Mutations in a minibinder against a DUF4440 domain-containing protein

The surface covered by the binder comprised a largely hydrophobic patch of strand residues, a neighbouring loop rich in alanine and serine, and a rim bearing charged side chains. It belonged to a DUF4440 domain-containing protein from Actinomycetota, and the binder was a helical minibinder of 94 residues. All structures and binding outcomes described here came from computational prediction, and none was measured.

Target sequence: MSRESVEIVRSAVDAWNRRDGPLWTKYAAPDVEWMPAGPAAVEGTVYRGYDEVLSGLESVWQSWDVVFFEESEIRDLDDTVLWLGRLKLRGAASHVELDQEFAVHFVLREGKLVSVHAFLGWRPGLEDAGLPE

Starting binder sequence: MDKKFKKLYNEAKFVFVQTKENLIEENGEDGDDEELRKKTIEEFLEVFSDDAPKVADKIIAKILKYILKKYFDYDDDDDLDDDLLKLIKEKRKK

The predicted pose of the binder on its target:
């Protein structure tokens, strides 16, 4: 049943937009892995488990005055969900504003997020999910 | 490192990586590394220098030097700072 998975993903993204880390972890398994996008991805960063994920989320929220994930489209892929949208950012120090196509490939198991893989752009997310352009 | 500088550096890194990924998407992954580097620097400066006019040219040059070393495996060469400063001044004249 994949419709519940989409609702879980939407709730998790809403928690992220509210900057509510503890709420976000309620949708995730204790061994969840988060692979962030951007410079952290180039460095091979993976946050594993609640403590590391919460620490990574706090780091993002401290760096950016605005962090907002705007949904454009969601793809229900049975065992996974591909979220396609836009990431809106504003730098706390530089005041640079960014509005970037953004994708997150979520893997769920027994109604909990076990993998969260974020991408700058829709194409790399579609590719990660095994979908055609 | 200064707290403000670290924040600027982290923000600049994100802008740079975003710019690079967008150029790869537009031009394909088979592009020349030198050409990709040049275009990424130019696009980065278009966004970052214009939106952060209070950041001194030398600070931007230093930030960009660290980014290039991290993501393009550049040598730790002091002449790079002067070259980048020239590019930044050219962009800010417009």
């Amino acid at each position: 049943m994949s419709r519940e998975s989409v609702e879980i993903v939407r709730s998790a993204v809403d928690a992220w937009n509210r900057r509510d880390g503890p709420l976000w972890t309620k949708y995730a398994a204790p061994d969840v892995e988060w692979m962030p996008a951007g410079p952290a991805a180039v460095e091979g960063t993976v946050y594993r488990g609640y403590d590391e994920v919460l620490s990574g989320l706090e780091s993002v929220w401290q760096s950016w005055d605005v962090v907002f994930f705007e949904e454009s489209e969601i793809r229900d892929l049975d065992d996974t969900v591909l979220w396609l949208g836009r990431l809106k950012l504003r730098g706390a120090a530089s005041h640079v504003e960014l509005d970037q196509e953004f994708a997150v490939h979520f893997v769920l198991r027994e109604g909990k997020l076990v993998s969260v893989h974020a991408f700058l752009g829709w194409r790399p997310g579609l590719e990660d999910a095994g979908l055609p352009e | 490192m200064d707290k403000k500088f670290k924040k600027l550096y982290n923000e600049a890194k994100f802008v740079f990586v975003q710019t690079k990924e967008n150029l790869i998407e537009e031009n394909g992954e088979d592009g020349d590394d030198e050409e990709l580097r040049k275009k990424t620097i130019e696009e980065f400066l278009e966004v970052f220098s214009d939106d952060a006019p209070k950041v001194a040219d030398k600070i931007i040059a230093k930030i960009l030097k660290y980014i290039l070393k991290k993501y393009f495996d550049y040598d730790d060469d002091d002449d790079l700072d002067d070259d980048l400063l020239k590019l930044i001044k050219e962009k800010r004249k417009k």

The binder's first helix made most of the contacts, with its second and third helices touching the edges of the site. Each variant was built on the best design so far, termed the current lead, which was initially the starting binder. All mutations were in the binder.

1. Relative to the current lead, E11A made the minibinder a far poorer predicted binder of the target. Glu11, in the first helix, had rested against target Trp64, Gly91 and Ala93, hydrogen-bonding to the backbone of the Ala92–Ser94 loop and to the Ser94 side chain. The variant could not be placed reliably on the target. Alanine was probably too short to occupy this site or reach the loop.

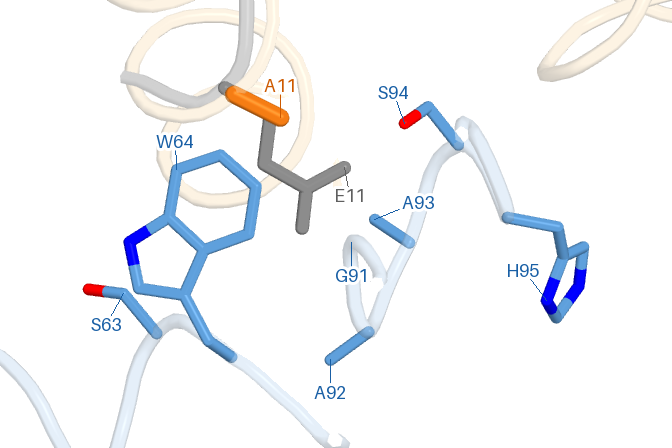
E11A overlaid on the lead's pose near target Trp64 and Gly91–His95, with the old side chain in gray, the new one in orange and target residues in blue. Here and below, any dashes link polar atoms that lie close in one sampled model; the text counts only contacts that most of the models share.

2. The affinity of the V15L+D51K variant was estimated to be close to that of the current lead. In the first helix, Leu15 only grazed target Leu98, against which Val15 had packed. In the second, Lys51 lay on target Val96 as Asp51 had, suggesting that this contact did not depend on charge. Binder Gln18 lost contact with target Leu98, and binder Ala52 with target Ser94. Neither mutation was retained.

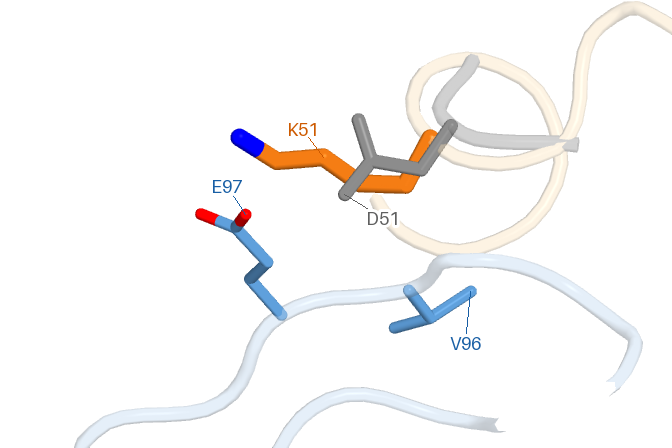
D51K beside target Val96 and Glu97.

3. When E11W was applied, binding was predicted to weaken greatly. No dependable pose emerged to replace the one in which Glu11 met the target loop. The rigid indole was probably too bulky for the space beside target Trp64 and Gly91, so both a very small and a very large replacement had fared badly.

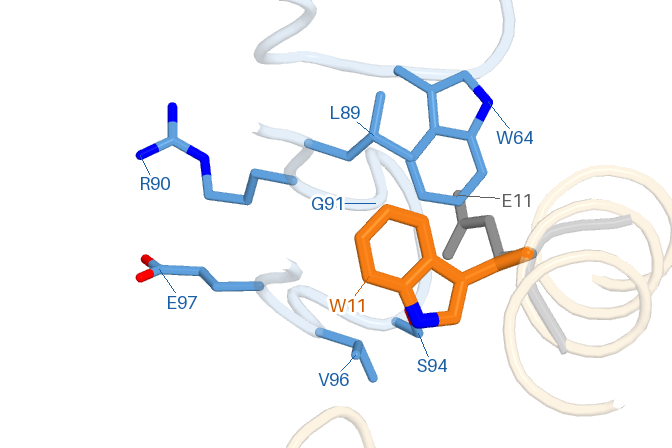
E11W superimposed on the lead's pose, with target Trp64, Leu89, Gly91, Ser94 and Val96.

4. E11Q gave a predicted binder equivalent to the current lead and was not adopted. Gln11 still lay against target Trp64 and Gly91 and hydrogen-bonded to Ser94, while its backbone partners were now Ser63 and Ser94. Binder Asn10 and Tyr71 gained hydrogen bonds to target Ser63 and Glu43, respectively, and binder Val15 reached target Val96. Glutamine shares the shape of glutamate but is neutral, so the negative charge appeared dispensable.

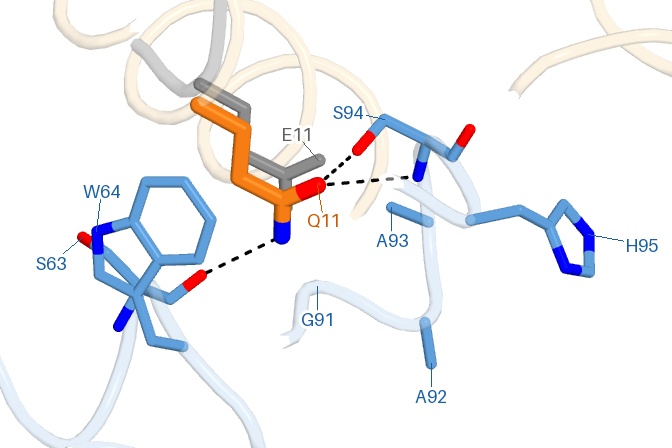
E11Q with target Ser63, Trp64 and Gly91–His95.

5. The E11M+F14A variant's estimated affinity was far below that of the current lead, and its position on the target was uncertain. Phe14, in the first helix, had occupied a hydrophobic pocket formed by target Pro39, Trp64, Leu87, Leu89, Leu98 and Leu120. Alanine would leave that pocket largely empty, and methionine could not reproduce the hydrogen bonds of Glu11. The share of each mutation was not resolved.

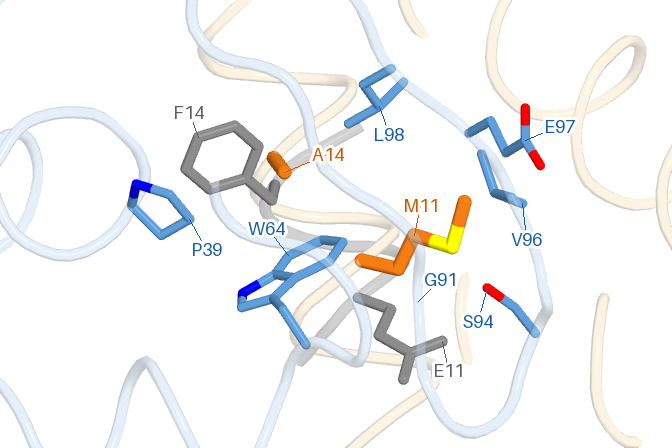
E11M+F14A overlaid on the lead's pose, with target Pro39, Trp64, Gly91, Ser94 and Leu98.

6. With E11V+D51S, binding was expected to weaken. The binder adopted a different pose, in which Val11 touched target Leu120 instead of the loop, and Ser51 touched target Val42 instead of Val96. Both side chains were shorter than the originals and may have held the original orientation less well, but neither could be blamed alone.

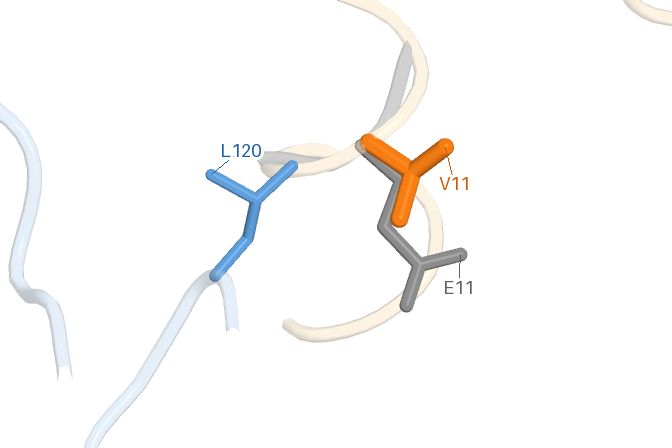
E11V near target Leu120, with the earlier binder overlaid on the variant's pose.

7. Relative to the current lead, E25D left the minibinder an equivalent predicted binder. Glu25, toward the end of the first helix, had packed against target Arg123 and formed a salt bridge with it. Asp25 kept both interactions, presumably because the flexible arginine could accommodate a shorter partner. The lead was unchanged.

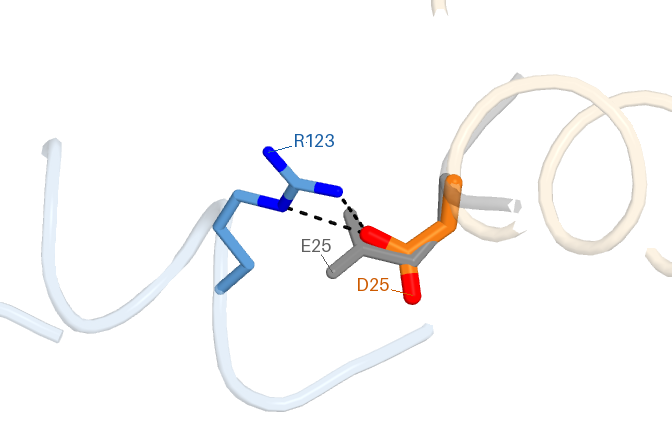
E25D beside target Arg123.

8. The L8K+E25Q variant's affinity was also estimated to be near that of the current lead, and it was not carried forward. Lys8, early in the first helix, lay on target Ala93 and Ser94 as leucine had, probably through its aliphatic stem. Gln25 gave up the salt bridge but hydrogen-bonded to the backbone of target Leu120 and packed against Arg123 and Pro124, while its own backbone bonded to Arg123. Binder Val15 gained contact with target Val96.

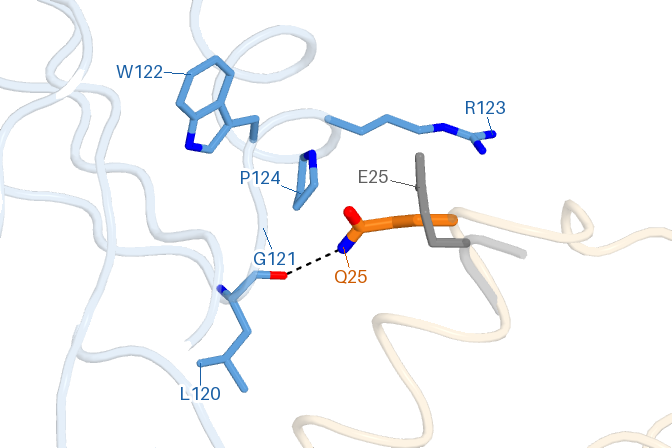
E25Q with target Leu120–Pro124.

9. When E11R+F14Y was applied, predicted binding weakened sharply, and no reliable pose was obtained. Arginine put a longer, oppositely charged side chain where Glu11 had accepted hydrogen bonds from the target loop. Tyrosine added a hydroxyl to the ring that had sat in the hydrophobic pocket. Either could have disrupted the interface.

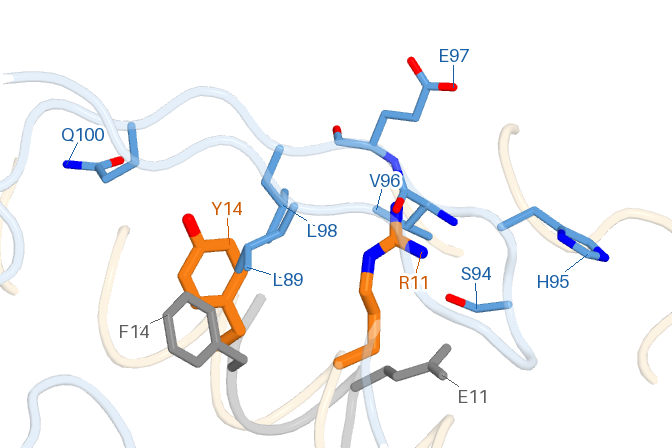
E11R+F14Y superimposed on the lead's pose, with target Leu89, Ser94–Leu98 and Gln100.

10. E25H produced a predicted binder on a par with the current lead and was not retained. His25 packed against target Pro124 and lost both the packing and the salt bridge with Arg123. Together with the aspartate and glutamine variants, this suggested that the peripheral ion pair contributed little or was easily replaced.

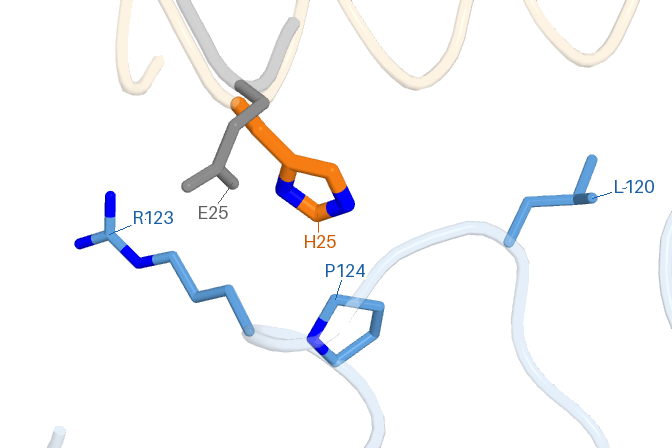
E25H with target Leu120, Arg123 and Pro124.

11. The F14M variant's estimated affinity was close to that of the current lead, which kept Phe14. Met14 maintained contact with target Pro39, Trp64, Leu89 and Leu120, although not with Leu87 or Leu98. The pocket therefore seemed to accept a large, flexible hydrophobic side chain in place of an aromatic ring.

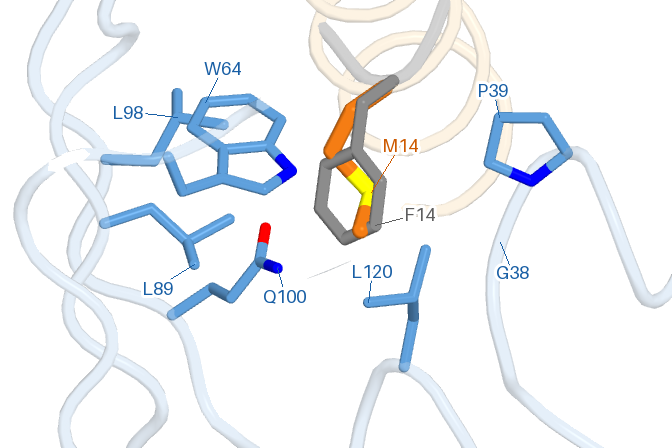
F14M among target Pro39, Trp64, Leu89, Leu98 and Leu120.

12. With V17A+F48N, binding was predicted to weaken greatly, and the binder had no well-defined placement. Val17, in the first helix, had covered target Gly38, Pro39 and Val42, while Phe48, in the second, had covered target Ser94 and Val96. The mutations removed nonpolar surface on both flanks of the site and may also have loosened the binder's own helical packing. Their effects could not be separated.

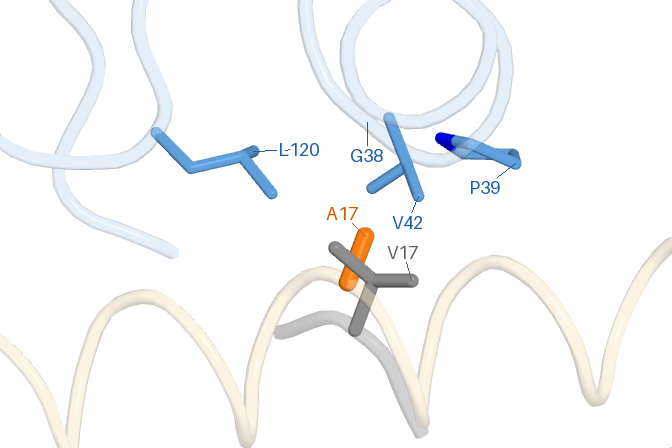
V17A with target Gly38, Pro39, Val42 and Leu120.

13. Relative to the current lead, K13A+V47K made the minibinder a better predicted binder, and this variant became the lead. Ala13, in the first helix, kept the contact with target Pro39 but lacked the salt bridge from Lys13 to target Glu43. In the second helix, Val47 had only brushed target Val96, whereas Lys47 packed against it and hydrogen-bonded to the backbone of Glu97. Target Val96 also gained binder Val15 as a neighbour and lost binder Phe48. The reach of lysine to the strand was a plausible source of the gain, as was the helix-forming tendency of alanine, but neither was tested alone.

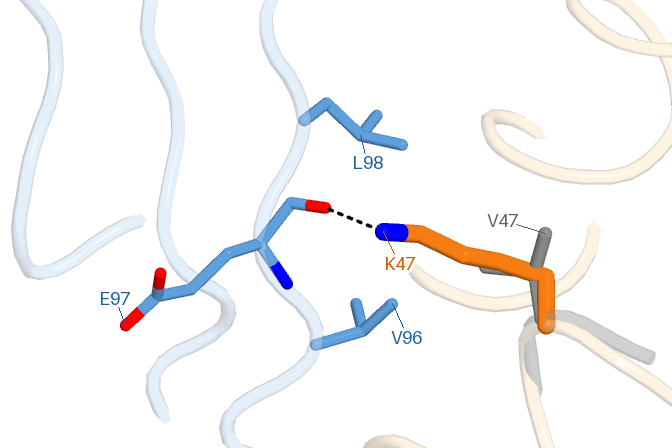
V47K beside target Val96, Glu97 and Leu98.

14. The E11V+E21Y variant's affinity was estimated to be similar to that of the current lead, and it was not adopted. Val11 packed against target Ser63, Trp64 and Gly91 without the loop hydrogen bonds. Further along the first helix, Glu21 had scarcely reached target Leu120, but Tyr21 bonded to its backbone and lay across Leu120, Gly121 and Pro124. Binder Asn10, Phe48 and Val55 gained contacts with target Ser63, Val96 and Ser94, respectively, while binder Val15 lost target Val96 and binder Glu25 lost its packing on target Arg123. The hydrogen bonds at position 11 were thus not indispensable. The tyrosine or the altered lead may have offset their loss, in contrast to variant 6.

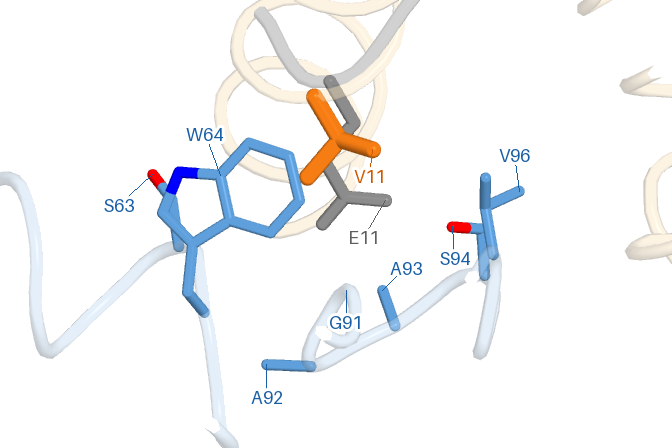
E11V with target Ser63, Trp64, Gly91–Ser94 and Val96.

15. When Q18M was applied, binding was predicted to strengthen, and the mutation was carried forward. Gln18, in the first helix, had packed against target Leu98 and Gln100 and hydrogen-bonded to the latter. Met18 kept the packing without the hydrogen bond, and binder Val17 lost contact with target Val42. The gain despite these losses suggested that a nonpolar side chain better suited the surface beside Leu98, where burying an amide would carry a desolvation cost.

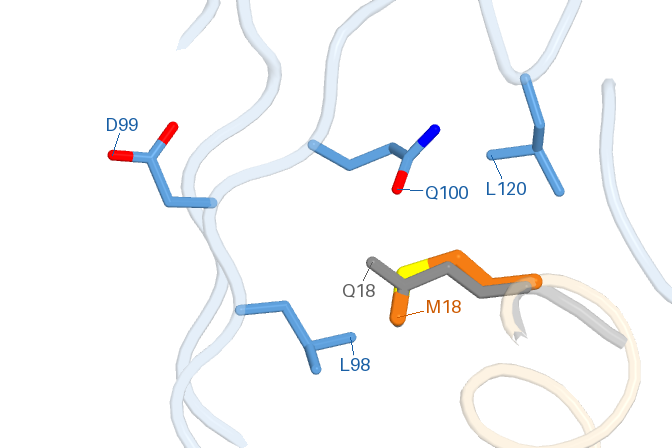
Q18M with target Leu98, Asp99, Gln100 and Leu120.

16. Relative to the current lead, V17N+D51W gave a poorer predicted binder. Asn17 still touched target Gly38 and Pro39 but brought a polar group to a nonpolar surface. Trp51 packed against target Ser94 and Val96, without the hydrogen bond that Asp51 made to the Glu97 backbone in this lead. Binder Lys47 also lost its interactions with target Val96 and Glu97, possibly through crowding by the indole. Either mutation could have been responsible.

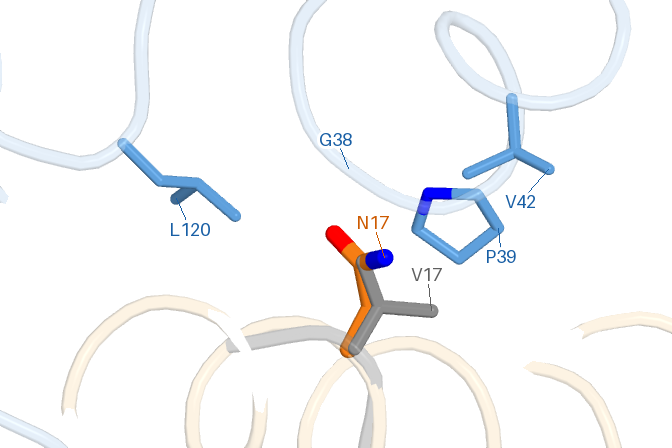
V17N with target Gly38, Pro39, Val42 and Leu120.

17. The F14Q+D51L variant's estimated affinity was far lower than that of the current lead. Gln14 touched target Trp64 and Leu89 but lost Pro39, Leu98 and Leu120, the last now contacted by binder Met18. Leu51 stayed on target Val96 but could not hydrogen-bond to Glu97. Binder Lys47 lost both of these target residues, and binder Val15 lost Val96. A polar residue in the pocket and a weaker hold on the strand probably both contributed.

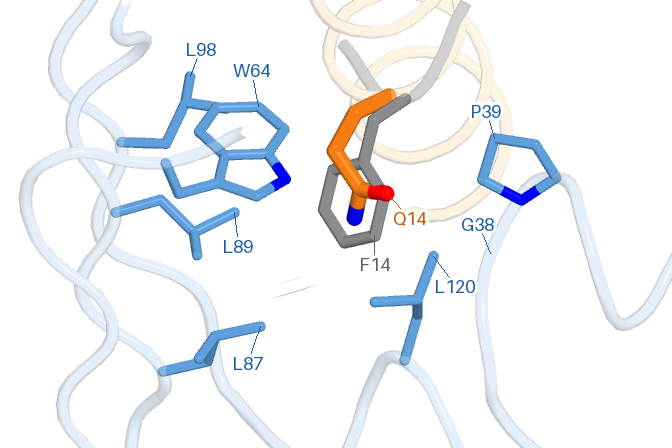
F14Q among target Pro39, Trp64, Leu87, Leu89, Leu98 and Leu120.

18. With F14Q+E25I, binding was expected to weaken. Gln14 contacted target Trp64, Leu89 and Leu98, but not Pro39 or Leu120. Ile25 formed no salt bridge and only skimmed target Leu120, Arg123 and Pro124. Binder Val55 gained contact with target Ser94, and binder Lys47 no longer packed against target Val96. Because position 25 had tolerated other substitutions, glutamine in the hydrophobic pocket was the likelier cause, although it was not isolated.

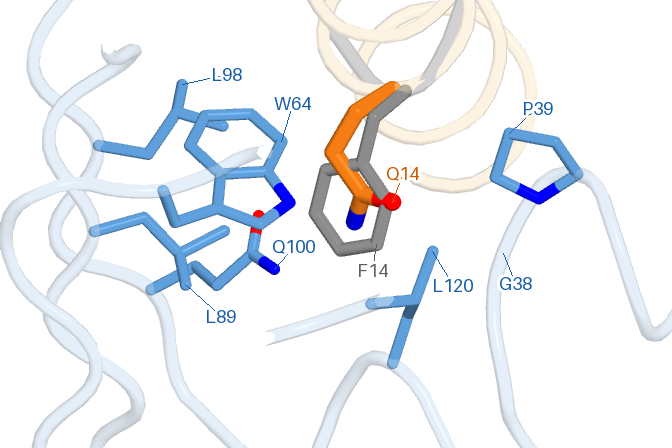
F14Q with target Pro39, Trp64, Leu89, Leu98, Gln100 and Leu120.

19. Relative to the current lead, N10P+L64A made the minibinder a better predicted binder, and both mutations were retained. Neither binder Asn10, in the first helix, nor binder Leu64, in the third, had made steady contact with the target. Pro10 lightly touched target Ser63, and Ala64 remained off the interface. Binder Val17 regained target Val42, while binder Val15 and Lys47 lost their packing on target Val96. These contacts did not explain the gain, particularly as proline usually disfavours a helix.

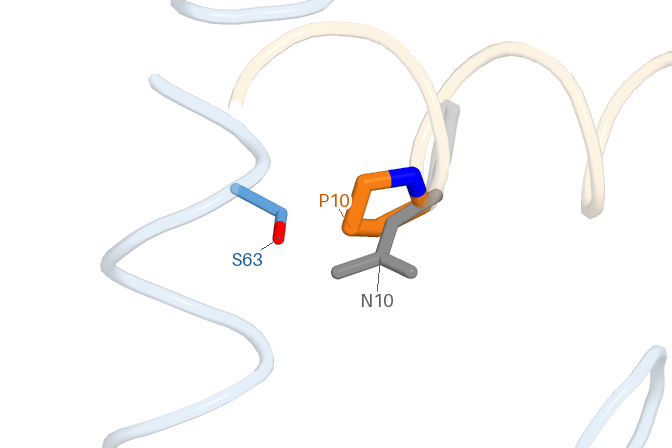
N10P beside target Ser63.

The best design overall was variant 19, which carried N10P+K13A+Q18M+V47K+L64A. Its interface was modelled with confidence, and its predicted binding was far better than that of the starting binder.

Final binder sequence: MDKKFKKLYPEAAFVFVMTKENLIEENGEDGDDEELRKKTIEEFLEKFSDDAPKVADKIIAKIAKYILKKYFDYDDDDDLDDDLLKLIKEKRKK

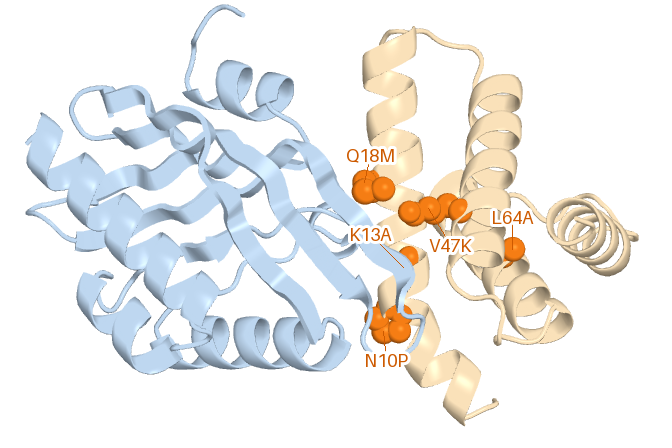
The final complex, with the target in pale blue, the binder in pale orange and side chains that differ from the start as orange spheres.

The predictions favoured an interface centred on the binder's first helix. Position 14 called for a large hydrophobic side chain, phenylalanine or methionine, in the pocket lined by target Pro39, Trp64, Leu89 and Leu120. Position 11 was best served by glutamate or glutamine hydrogen-bonding to the target loop at Ser94, with valine tolerated only in a later lead alongside Tyr21. Methionine was preferred to glutamine at position 18, beside target Leu98. The favoured designs also kept Val17 over target Gly38 and Pro39, and Phe48 and Asp51 near target Val96. Lys47, introduced with Ala13, added a hydrogen bond to the target Glu97 backbone. The salt bridges from binder positions 13 and 25 appeared dispensable.

The predictions argued against alanine or tryptophan at position 11. On the weaker evidence of paired mutations, they also argued against small or polar residues at positions 14 and 17, asparagine at 48, and bulky hydrophobic residues at 51, which accompanied the loss of Lys47 from the target strand.